Variants of a minibinder against a Brucella SecDF P1 head subdomain protein

The starting design is a minibinder of 71 residues: NDDDYNKSAAQLFEMMYLFTLSKLRKGEGSYEELAKEFRIQYEAFVKEYPEDRKDLEALYKKYMKQLKAAA

It sits against a SecDF P1 head subdomain domain-containing protein from Brucella, possibly just one domain of it: MIKFLAGVIVLLSCQGVSAEPFAVQNANVTFDNSNGELIIAMKIMQPDIRRFSDMTQRNIGRTVSIKVGDQTLSEVRIAEPIKNGFLSITYLESVLSAQKIVKSIINAGTIDVSPKD

Computed backbone of the complex, before any changes:
Amino acid sequence: MIKFLAGVIVLLSCQGVSAEPFAVQNANVTFDNSNGELIIAMKIMQPDIRRFSDMTQRNIGRTVSIKVGDQTLSEVRIAEPIKNGFLSITYLESVLSAQKIVKSIINAGTIDVSPKD
Amino acid sequence: NDDDYNKSAAQLFEMMYLFTLSKLRKGEGSYEELAKEFRIQYEAFVKEYPEDRKDLEALYKKYMKQLKAAA
């Protein structure tokens, strides 16, 4: 009697990369006004704001990866839905490295967001 | 397409100084540790923006005086 768990294995493999692209209107290196920390502030392009909001609602309490191409730029825990398309990348090492990340985002025009692992 | 992301080398270096100064004021490192990190960043800036070397050197000297005074 063959234990047919092949369907279960397929379900586990469905957790492969489901990257979701979002167009970025702008990004810049700045300080968070509330805590003085170095951040990259981003605005999602208007046509993608609703879809970005829906993505954040699906992932409340989870960590998502923000990528450009194959490069992971940040991992962000979603505490609440982001409805206005404004997000920040935190835990930056330096201004110079943050500026390089900003240039990568602007050059690509989009970011890819996927669940972590 | 004129956006906030187009900062000059001097503007970015000032931000690096302010970030370093903020850490010093919060006690997130000793003066010696933060001054060393700031020098490493200065050297990285000069490598990235070689055409701005003279301006960056002048700013580095100014910011080091200010950082030491804040310690």

The binder's first helix lays Leu12, Met15, Met16, Leu18 and Phe19 across a largely hydrophobic target surface that includes Val29, Phe31, Leu38 and Val95. From the binder's second helix, Phe45 and Glu48 rest on target Leu96, while its N-terminal loop runs past target Asn28, Gln99 and Ile106.

All structures and effects on binding here come from a model's prediction and assessment of the interface, not from measurement. Each round makes a mutation in the baseline, meaning the best design so far.

Round 1. Q: What does K26Q do in the binder's first helix? A: Computed binding goes down, and the starting design remains the baseline. Binder Lys26 forms a salt bridge with target Glu37 and a hydrogen bond to the backbone of target Asn35. Glutamine, shorter and uncharged, makes no lasting contact. Losing these links may be what costs this particular design, though that need not hold in every background.

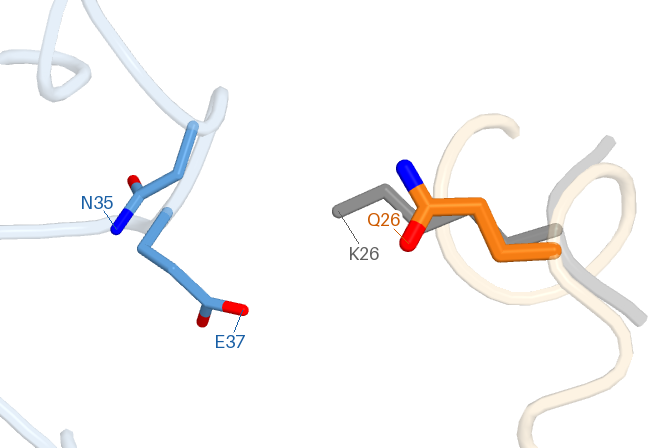
K26Q near target Asn35 and Glu37, with the old side chain in gray, the new one in orange and target residues in blue. Throughout, dashed lines are the polar contacts of just the one model drawn; some don't hold up in repeat predictions, and the text doesn't count them.

Round 2. Q: How does Y5P fare in the N-terminal loop? A: It sends computed binding up and joins the baseline. Like tyrosine, binder Pro5 touches target Ile106 and has a backbone hydrogen bond to target Gln99, but it gives up target Val102. Nearby, binder Asp2 and Asp3 gain backbone hydrogen bonds to target Asn28 and Asn26, respectively. Proline restricts the backbone, so it may hold the loop in a shape that suits the target strand.

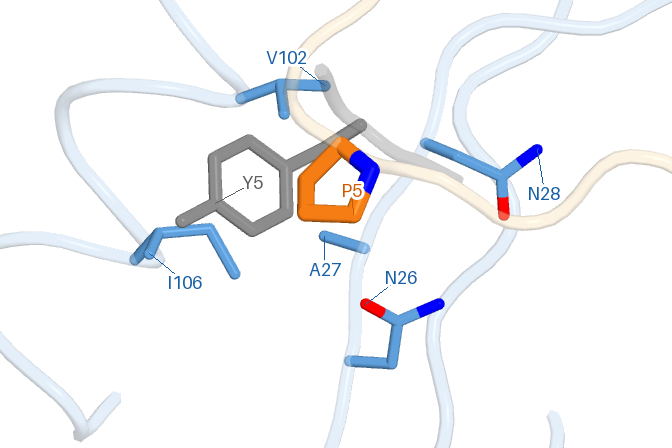
Y5P with target Asn26, Ala27, Asn28, Val102 and Ile106.

Round 3. Q: What follows from F19W in the first helix? A: Computed binding rises, and the mutation is carried forward. Binder Phe19 lies against target Phe31 and Leu38. Tryptophan keeps those partners and also reaches target Glu93 and Ser94. Its larger ring system probably covers this surface more fully, bridging from the target's strands to the neighbouring loop.

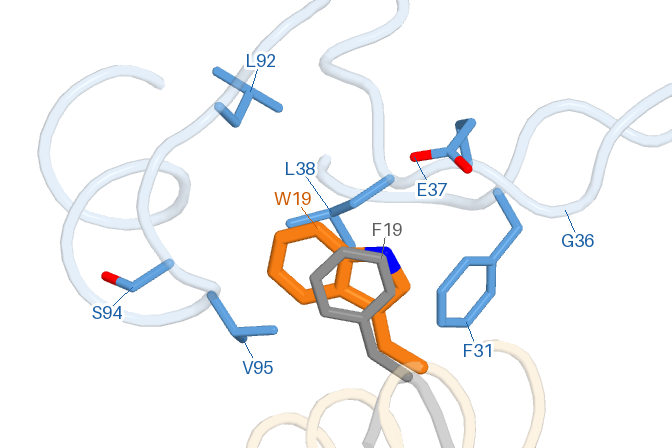
F19W among target Phe31, Leu38, Leu92, Ser94 and Val95.

Round 4. Q: What happens with L12F, earlier in the same helix? A: Computed binding stays about level, so the baseline keeps Leu12. The leucine touches target Val95 and Gln99, whereas phenylalanine touches only Val95, and the binder shifts on the target. Binder Ser8 gains a hydrogen bond to target Gln99, and binder Gln11 bonds to target Asn28 and Val29, but binder Asp3 and Pro5 lose their contacts. The gains and losses may roughly cancel.

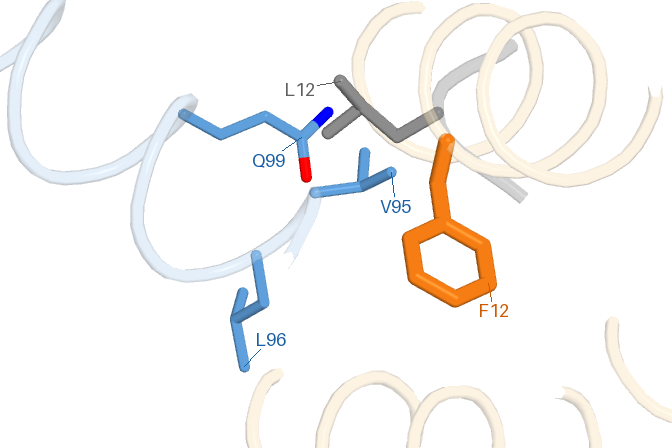
L12F beside target Val95, Leu96 and Gln99.

Round 5. Q: What is the effect of D3N in the N-terminal loop? A: There is little change in computed binding, and the baseline stands. Binder Asp3 hydrogen-bonds to target Asn26 through its backbone, and asparagine does the same. A main-chain contact plausibly has little use for the side chain's charge.

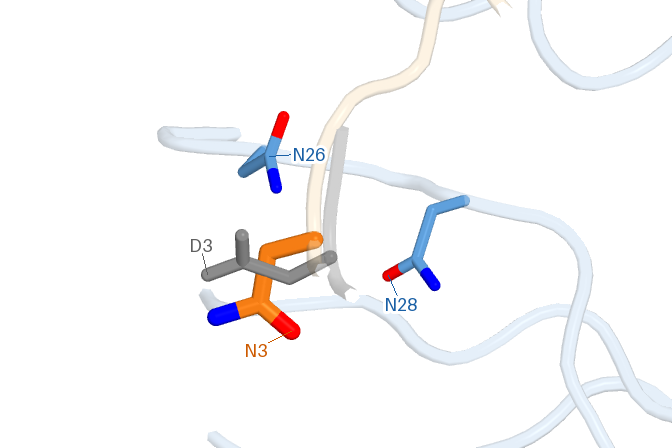
D3N with target Asn26 and Asn28.

Round 6. Q: How does the second helix take F45D? A: Computed binding holds about steady, and Phe45 stays in the baseline. Its ring rests on target Val95 and Leu96, while aspartate only grazes Leu96. Elsewhere, binder Lys7 trades its hydrogen bond to the backbone of target Val29 for simple packing there. Replacing a ring with a charge beside hydrophobic residues would usually carry a cost, and the contacts do not explain why none appears.

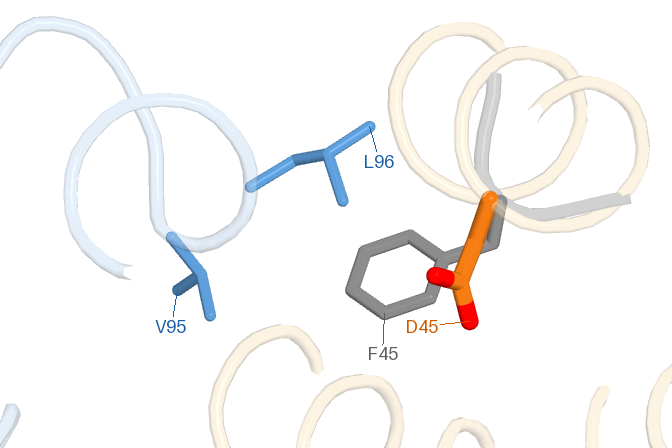
F45D next to target Val95 and Leu96.

Round 7. Q: What does D3T do to the design? A: It leaves computed binding much as it is and is not adopted. Threonine is neutral and branched, yet it makes the same backbone hydrogen bond to target Asn26 as binder Asp3. Together with D3N, this suggests that the main chain does the work here.

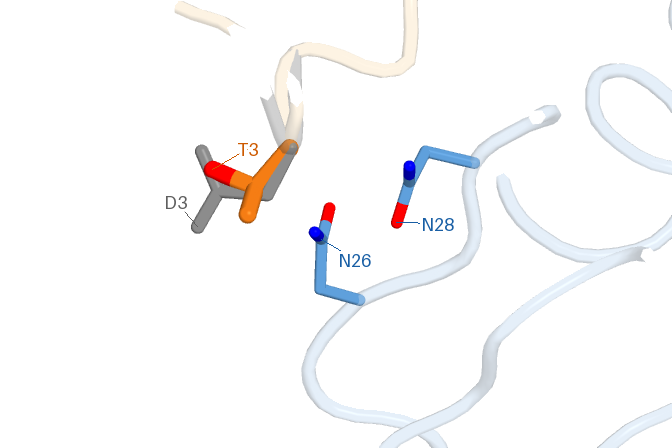
D3T with target Asn26 and Asn28.

Round 8. Q: Where does K26H take computed binding? A: Neither clearly up nor down, so the baseline retains Lys26. Histidine loses the lysine's links to target Asn35 and Glu37 and finds no stable replacement, and binder Met15 comes away from target Val95. Glutamine loses the same links in round 1 and fares worse. The baseline now contains Pro5 and Trp19 and may depend less on this edge, although no variant tests that directly.

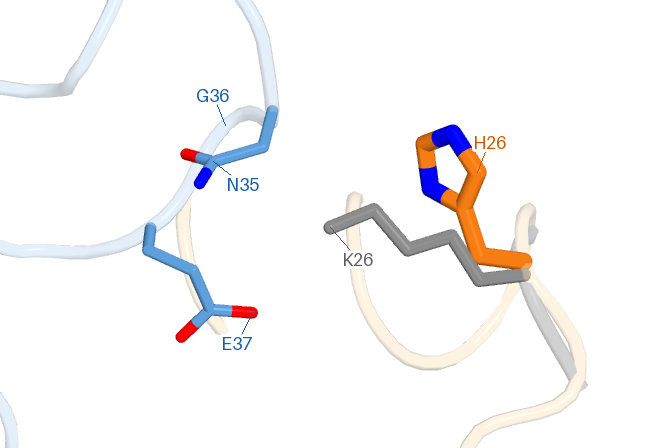
K26H near target Asn35, Gly36 and Glu37.

Round 9. Q: What comes of K26N at the same position? A: Computed binding is about the same, and the mutation is set aside. The binder's new asparagine keeps neither the salt bridge to target Glu37 nor the hydrogen bond to the backbone of target Asn35. As with histidine, those links appear dispensable in this baseline.

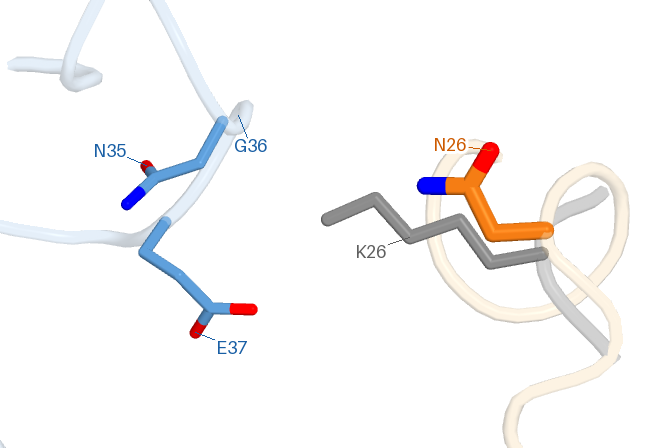
K26N near target Asn35, Gly36 and Glu37.

Round 10. Q: How does E28D fare in the loop after the first helix? A: Computed binding hardly moves, and the baseline is unchanged. Binder Glu28 places a negative charge close to target Glu37, which is also negative. The shorter aspartate stays out of regular contact. Any repulsion it relieves is probably weak, perhaps because water screens the charges.

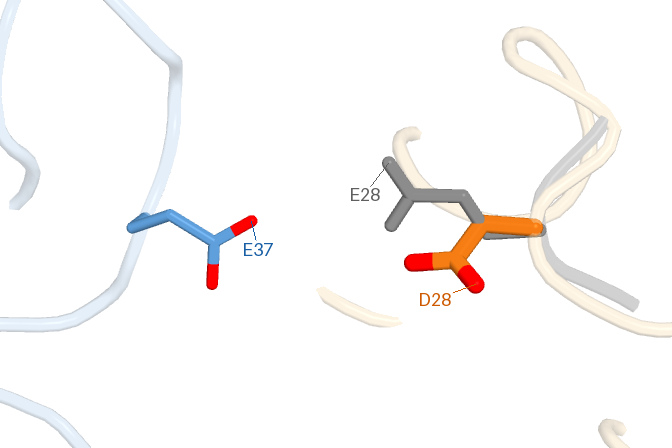
E28D with target Glu37.

Round 11. Q: What happens with A44F in the second helix? A: No clear change in computed binding follows, so Ala44 remains in the binder. Alanine only brushes target Leu96, and the much larger phenylalanine does no more. The added hydrophobic bulk apparently finds little to settle against from this position.

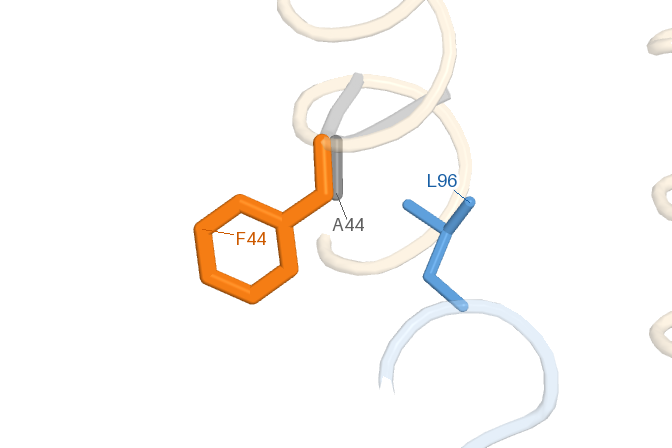
A44F beside target Leu96.

Round 12. Q: What is the effect of M15I in the first helix? A: Computed binding goes up, and Ile15 enters the baseline alongside Pro5 and Trp19. Binder Met15 touches target Val29, Thr30, Phe31 and Val95, while isoleucine keeps only Val29 and Thr30. Around it, binder Lys7 gains a hydrogen bond to target Asn28, binder Leu12 meets target Val29, and binder Ser22 meets target Phe31. The salt bridges from binder Lys26 to target Glu37 and from binder Glu48 to target Lys100 disappear, as does the close approach of binder Glu28 to target Glu37. The more compact, less flexible side chain may let its neighbours settle better against the target strand.

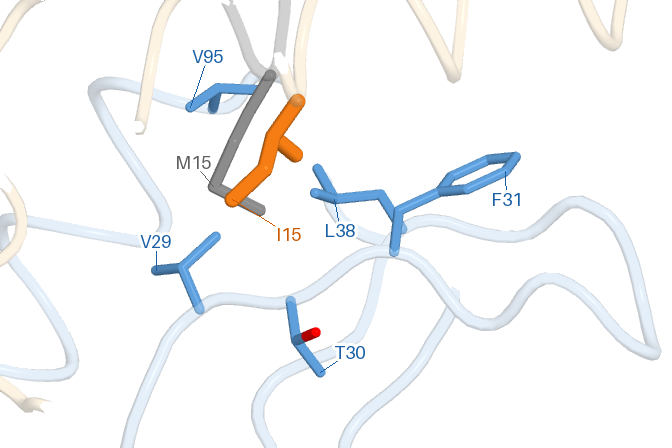
M15I among target Val29, Thr30, Phe31, Leu38 and Val95.

Round 13. Q: What does S22Y do further along that helix? A: Computed binding stays roughly level, and the baseline keeps Ser22. The serine touches target Phe31 and Gly36 and hydrogen-bonds to the Gly36 backbone. Tyrosine extends the packing to target Asn35 but lacks that bond. Binder Lys7, Leu12 and Trp19 also lose their contacts with target Asn28, Val29 and Ser94, respectively, which may offset the extra coverage.

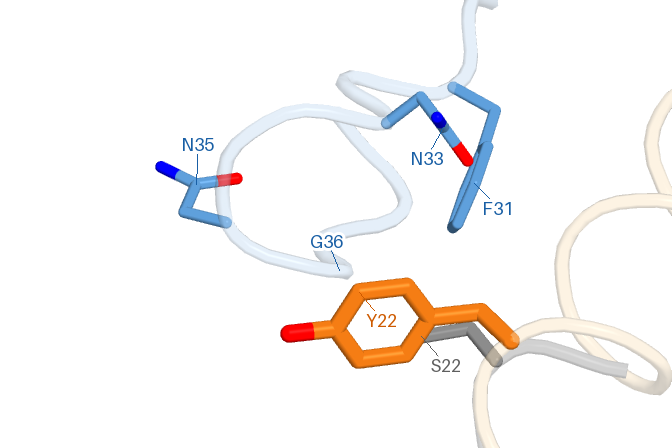
S22Y with target Phe31, Asn33, Asn35 and Gly36.

Round 14. Q: How does Y49R play out just after the second helix? A: It makes little difference to computed binding and is not kept. Binder Tyr49 leans on target Leu96. Arginine gives that up and brings its positive charge near target Lys103. Both changes look unfavorable, so the contacts do not account for the even result.

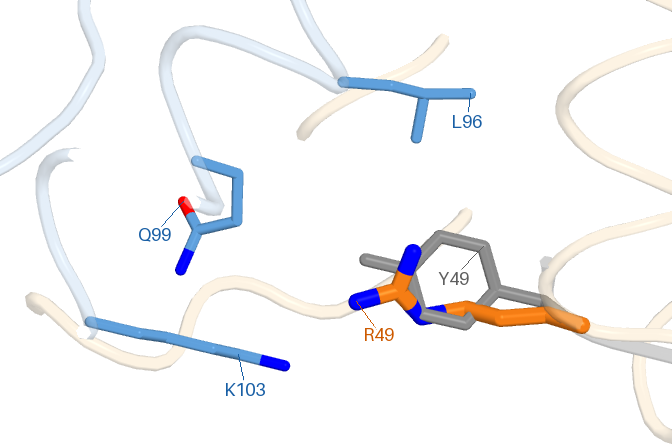
Y49R near target Leu96, Gln99 and Lys103.

Round 15. Q: What does D3N do now that the binder carries Ile15? A: Computed binding is again about unchanged, and the baseline stands. The backbone hydrogen bond to target Asn26 persists. Binder Asp2 regains a backbone hydrogen bond to target Asn28 and binder Lys26 recovers its salt bridge with target Glu37, while binder Lys7 loses its bond to target Asn28. These polar contacts seem to trade off with little net effect.

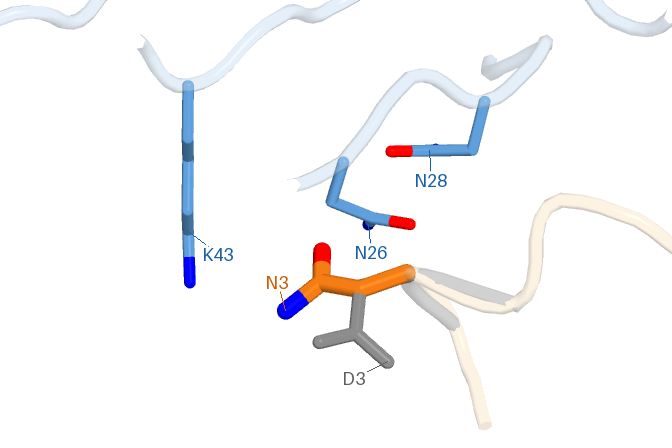
D3N with target Asn26, Asn28 and Lys43.

Round 16. Q: What results from S22A in the first helix? A: Computed binding remains about where it is, so the binder keeps Ser22. Alanine still touches target Phe31 and Gly36 but has no hydroxyl to bond with the Gly36 backbone. Meanwhile, binder Lys26 regains its salt bridge with target Glu37. Since tyrosine also drops the hydrogen bond without clear cost, that bond appears optional.

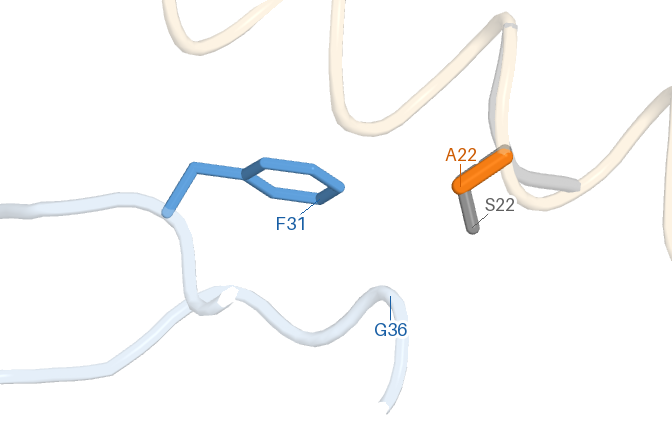
S22A beside target Phe31 and Gly36.

The best design overall is Y5P+M15I+F19W, with a confidently predicted interface and computed binding far above that of the start: NDDDPNKSAAQLFEIMYLWTLSKLRKGEGSYEELAKEFRIQYEAFVKEYPEDRKDLEALYKKYMKQLKAAA

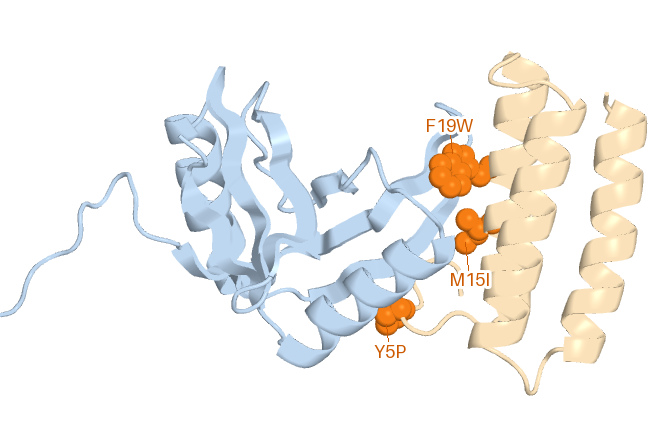
The whole final complex, with the target in pale blue, the binder in pale orange and the side chains that differ from the start as orange spheres.

The predictions favor a binder whose first helix covers target Val29, Phe31, Leu38 and Val95 with well-fitted hydrophobic side chains. On the binder, that means a broad tryptophan at position 19 and a compact, branched isoleucine at 15, supported by Leu12 and by the untested Met16 and Leu18. They also favor proline at binder position 5, where the loop makes backbone hydrogen bonds to target Asn26 and Gln99.

The edges are more forgiving in these models. Binder position 3 accepts asparagine or threonine, position 22 takes small or large side chains, and the binder residues around target Leu96 tolerate each single change tried. Lysine is the cautious choice at binder position 26, since glutamine lowers computed binding in the starting design, although histidine and asparagine are neutral later. The main thing to avoid is adding bulk for its own sake: aromatic rings at binder positions 12, 22 and 44 bring no predicted gain, whereas the larger ring at 19 reaches new target surface while keeping its existing partners.